Researcher: The target is a barstar (barnase inhibitor) domain-containing protein from Methanobacteriaceae.

Target sequence: MIITTHLQRYNMLIDGKLIKTEGHDYLIKILNLPDYYGKNLDALYDCLCEMDCEIQLINPKYVNKDIIDTFLDASIENEFLKFEILY

Starting nanobody: QVQLQESGGGLVQAGGSLRLSCAASGFTFSTKVMGWYRQAPGKEREFVAAIYGVGITLYADSVKGRFTISRDNAKNTVYLQMNSLKPEDTAVYYCAAAKRLSSLGDGYWGQGTQVTVSS

Modeller: All structures and outcomes here are a model's predictions, plausible but untested by experiment.

Researcher: What does R100A/S102N do in the nanobody's CDR3?

Modeller: It is expected to reduce affinity, so the starting design remains the current lead. Arg100 forms a salt bridge with target Asp42 and lies against target Tyr45 and Asp73, while Ser102 hydrogen-bonds to that same Asp73. The mutant has no reliable placement. Losing the charge may matter, but the two mutations cannot be separated.

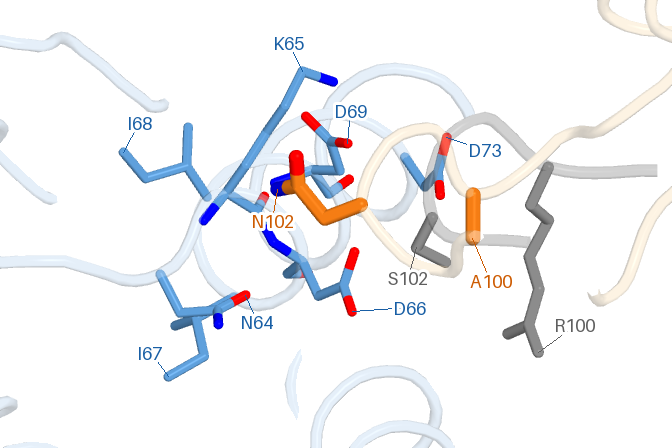
R100A/S102N overlaid on the earlier pose near target Asp69 and Asp73, with old side chains gray, new ones orange and target residues blue. In every panel, a dashed line is a polar contact in that particular model; the discussion ignores those that don't recur across predictions.

Researcher: And S102A alone?

Modeller: Predicted binding is stronger, and this becomes the current lead. Alanine gives up serine's side-chain hydrogen bond to target Asp73 but keeps the backbone bond to it and the packing against target Asp69. Perhaps the hydroxyl does not repay the cost of shedding its water.

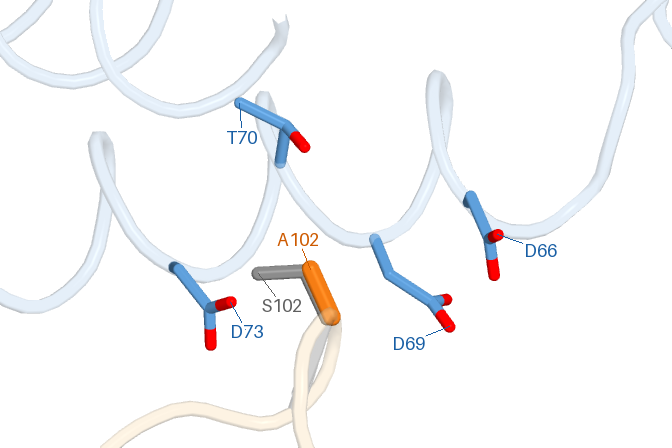
S102A beside target Asp69, Thr70 and Asp73.

Researcher: What about Y52F in CDR2?

Modeller: The calculation disfavors it. Tyr52 hydrogen-bonds to both the backbone and side chain of target Asp73 and rests against target Ile76. Phenylalanine keeps the ring, yet no dependable pose emerges, which suggests that this hydroxyl helps anchor the loop.

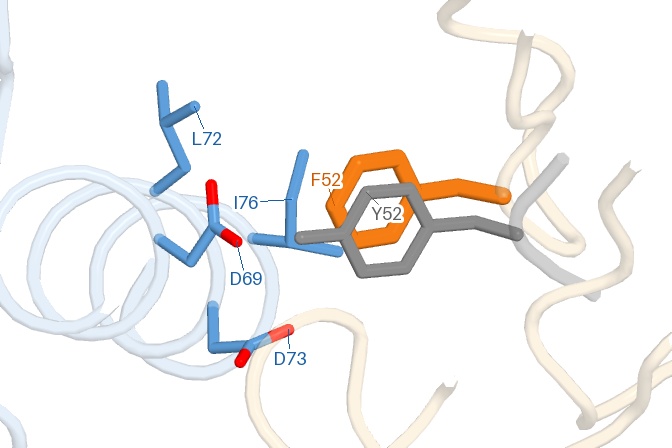
Y52F near target Leu72, Asp73 and Ile76.

Researcher: How does L101I in CDR3 fare?

Modeller: It is predicted to destabilize the complex greatly. Leu101 sits against target Asp69, and its backbone hydrogen-bonds to target Asp73. The mutant's contacts are uncertain, but isoleucine branches closer to the backbone, so shape may count as well as hydrophobicity.

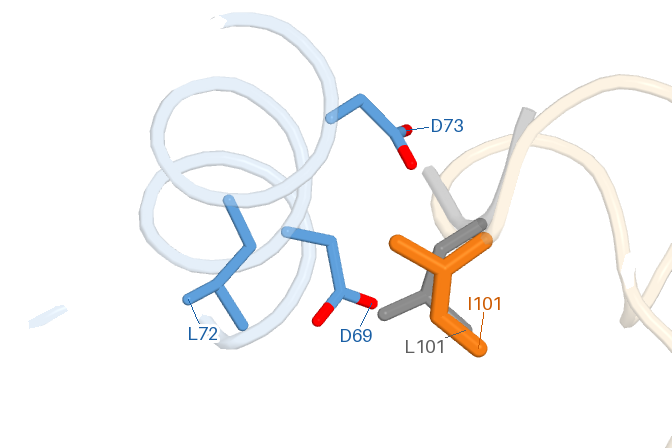
L101I with target Asp69, Leu72 and Asp73.

Researcher: What happens with R100T?

Modeller: Predicted binding is much weaker, and the model cannot place the mutant with confidence. Threonine is short and neutral, so it probably loses both arginine's salt bridge to target Asp42 and its reach to target Tyr45.

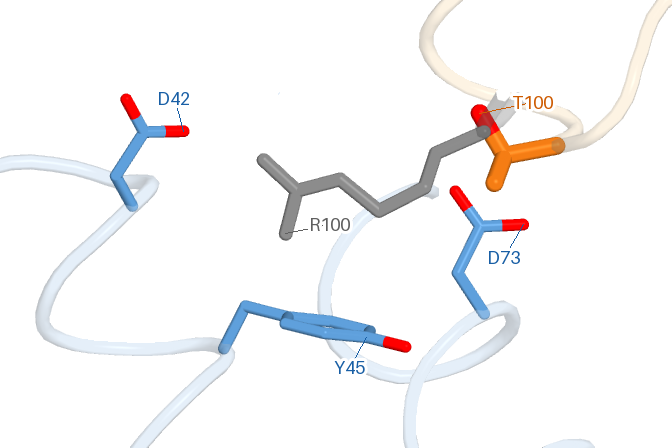
R100T with target Asp42, Tyr45 and Asp73.

Researcher: And G53S/L58V, both in CDR2?

Modeller: That pair is far inferior by the score. Gly53 has no persistent target contact, while Leu58 leans on target Leu72. Serine might disturb a loop shape that glycine permits, or valine might lose packing, but without a trustworthy pose this mutant cannot tell us which.

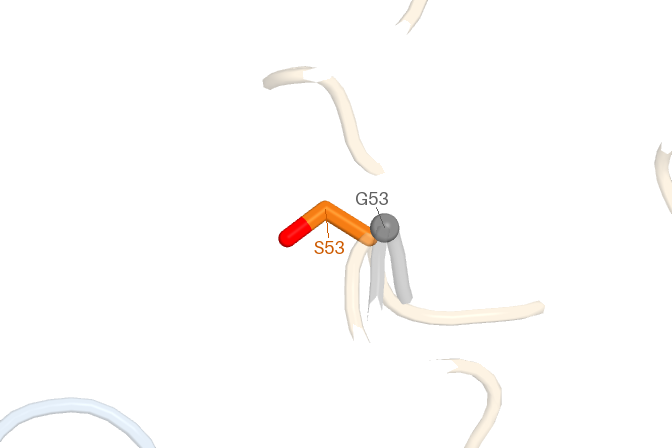
G53S overlaid on the earlier pose, with no target residue close enough to draw.

Researcher: What does A102G do?

Modeller: It is expected to reduce affinity sharply. Ala102 touches target Asp69 and bonds through its backbone to target Asp73, whereas the glycine mutant has no clear binding mode. Removing the methyl group plausibly costs packing and loosens the loop.

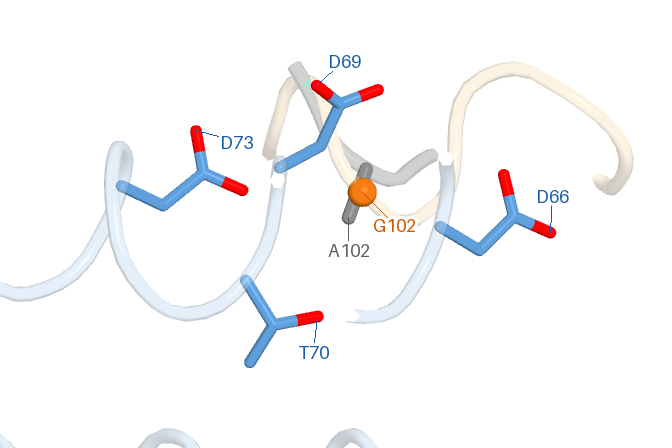
A102G near target Asp69, Thr70 and Asp73.

Researcher: How about Y52K/L101H?

Modeller: The calculation strongly disfavors it and leaves the new contacts unresolved. Lysine might seem suited to an acidic surface, but it replaces the tyrosine that engages target Asp73 and Ile76. Histidine also puts a polar ring where leucine meets target Asp69. Either could be responsible.

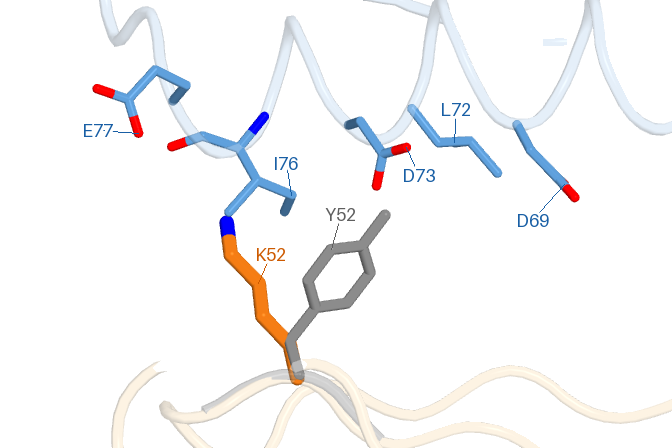
Y52K overlaid on the earlier pose near target Asp73, Ile76 and Glu77.

Researcher: And R100M/L101Y?

Modeller: Predicted binding is far weaker, with no credible pose. Methionine retains much of arginine's length but cannot form the salt bridge to target Asp42, and tyrosine may be too bulky for leucine's place against target Asp69. Their separate effects are unclear.

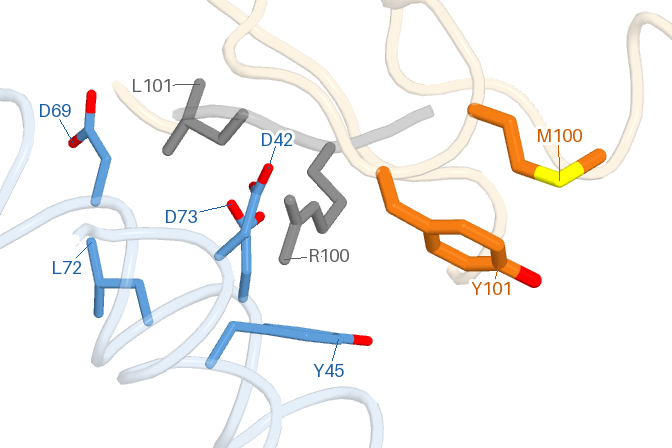
R100M/L101Y overlaid on the earlier pose near target Asp42, Tyr45, Asp69 and Asp73.

Researcher: What comes of V54I/A102R, spanning CDR2 and CDR3?

Modeller: It is inferior by the score. Ile54 reaches target Ile76, where valine has no lasting contact. Arg102 keeps the backbone bond to target Asp73 and trades packing on target Asp69 for contact with target Leu41 and a salt bridge to target Asp42. These added contacts do not explain the decline.

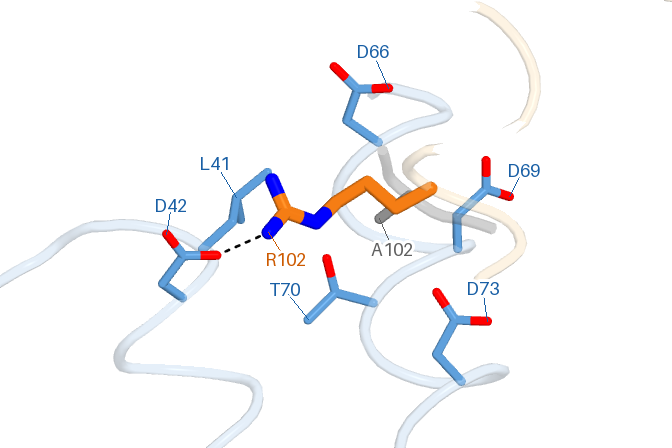
A102R with target Leu41, Asp42, Asp69 and Asp73.

Researcher: What about K32Y in CDR1?

Modeller: This is expected to enhance affinity, and it joins S102A in the current lead. Neither lysine nor tyrosine contacts the target consistently, so the interface offers no direct explanation.

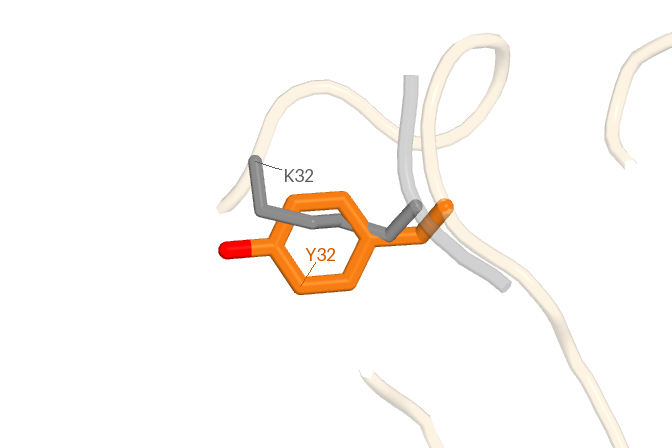
K32Y, with no target residue near enough to show.

Researcher: How does L58V/G105K compare?

Modeller: It is predicted to stabilize the complex, and both mutations enter the current lead. In CDR3, Lys105 forms a salt bridge with target Asp66, where glycine has no regular contact. Binder residue 58 only grazes target Leu72 before and after. The new charge pair is a plausible cause, though no mutant isolates it. Since valine is acceptable here, suspicion in the earlier G53S/L58V pair shifts toward the serine.

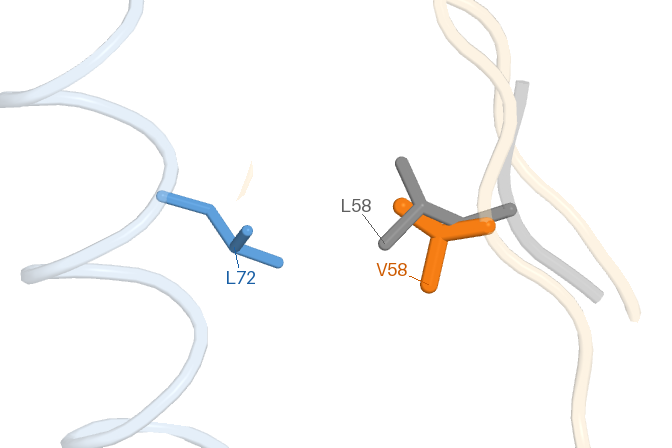
L58V beside target Leu72.

Researcher: What is the effect of L101Q?

Modeller: Predicted binding is much weaker than for the current lead. Leucine's contacts with target Asp69 and Asp73 give way to an uncertain pose. Glutamine is similar in size, but its polar amide probably substitutes poorly for a branched hydrocarbon.

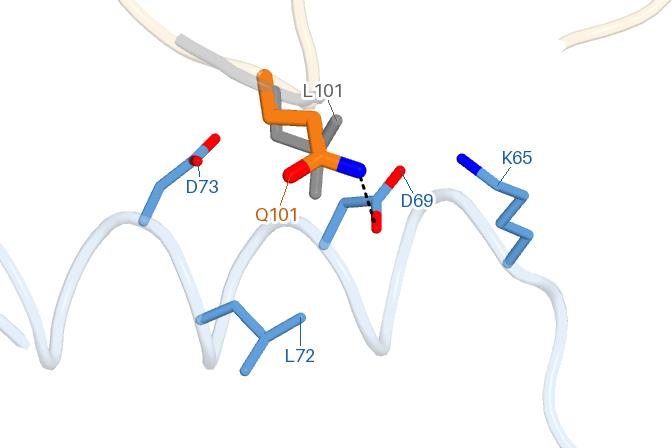
L101Q among target Lys65, Asp69, Leu72 and Asp73.

Researcher: And Y52R/V58Y?

Modeller: This mutant is heavily disfavored by the calculation and cannot be positioned reliably. Arginine may fail to reproduce tyrosine's fit against target Asp73 and Ile76, while a ring at binder position 58 might crowd target Leu72, which valine only brushes.

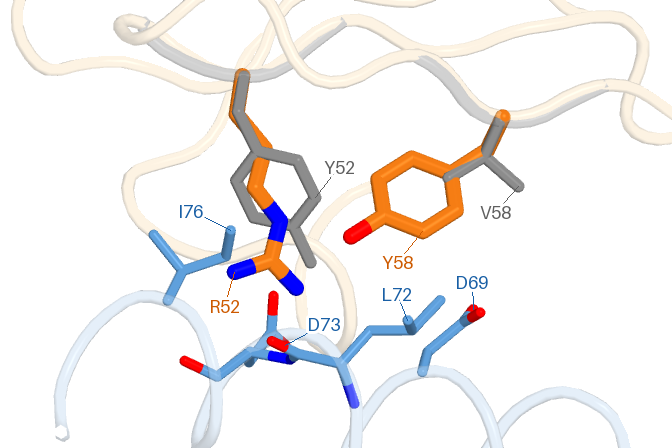
Y52R/V58Y overlaid on the earlier pose near target Leu72, Asp73 and Ile76.

Researcher: What does L101Y do by itself?

Modeller: It is predicted to destabilize the complex severely, even with Arg100 present. No convincing arrangement replaces leucine's contacts with target Asp69 and Asp73, consistent with a site that suits leucine's shape better than a large ring.

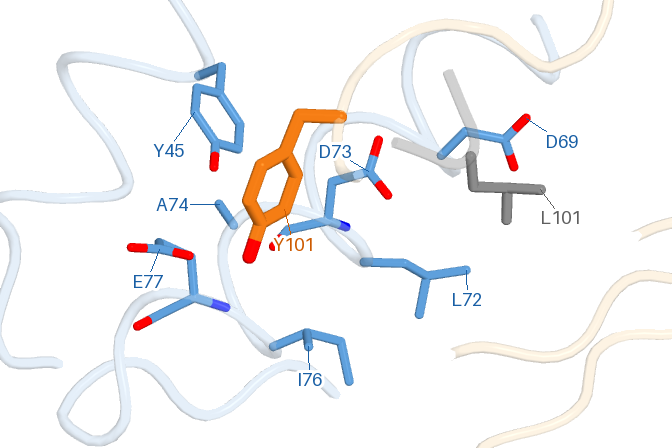
L101Y overlaid on the earlier pose near target Asp69, Leu72 and Asp73.

Researcher: How about L101I/A102H?

Modeller: It is far inferior by the score. Both positions keep their packing against target Asp69 and backbone bonds to target Asp73. That aspartate also gains packing from Ile101 and a hydrogen bond from His102, and binder Tyr52 now meets target Leu72. The contacts do not account for the loss, although it agrees with the result for L101I alone.

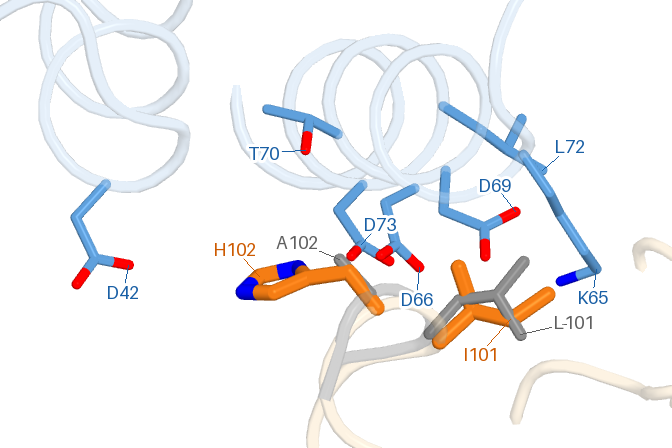
L101I/A102H with target Asp69, Leu72 and Asp73.

Researcher: Which design ranks highest overall?

Modeller: The one carrying K32Y/L58V/S102A/G105K. Its predicted binding is much stronger than the starting design's, and its interface is modelled with moderate confidence.

Final nanobody: QVQLQESGGGLVQAGGSLRLSCAASGFTFSTYVMGWYRQAPGKEREFVAAIYGVGITVYADSVKGRFTISRDNAKNTVYLQMNSLKPEDTAVYYCAAAKRLASLKDGYWGQGTQVTVSS

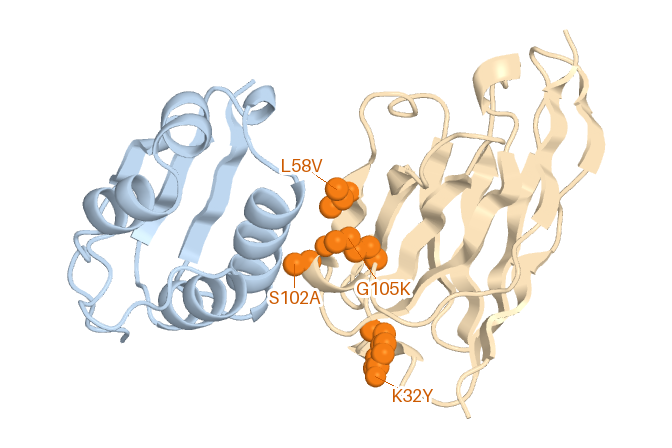
The whole final complex, with the target pale blue, the binder pale orange and the side chains of K32Y/L58V/S102A/G105K as orange spheres.

Researcher: What does this target want from a binder?

Modeller: The predictions favor an interface centred on the target's helical Asp73, held by the hydroxyl of binder Tyr52 and the backbone of binder residues 101 and 102. They prefer leucine at 101 and alanine at 102, both against target Asp69. Long, positive side chains at binder positions 100 and 105 pair with target Asp42 and Asp66. Binder Tyr52 and Ile56 cover target Ile76, and framework Phe47 rests on target Lys65, though no mutant probes positions 47 or 56. Tyrosine is also favored over lysine at binder position 32, for reasons the contacts leave open.

The calculation disfavors replacing the binder's Tyr52, Arg100 or Leu101, even with close relatives at 52 and 101. It also argues against glycine at 102 and, less certainly, against larger residues there or serine at 53, which appear only in paired mutations. Extra contacts alone are no reason to expect stronger binding.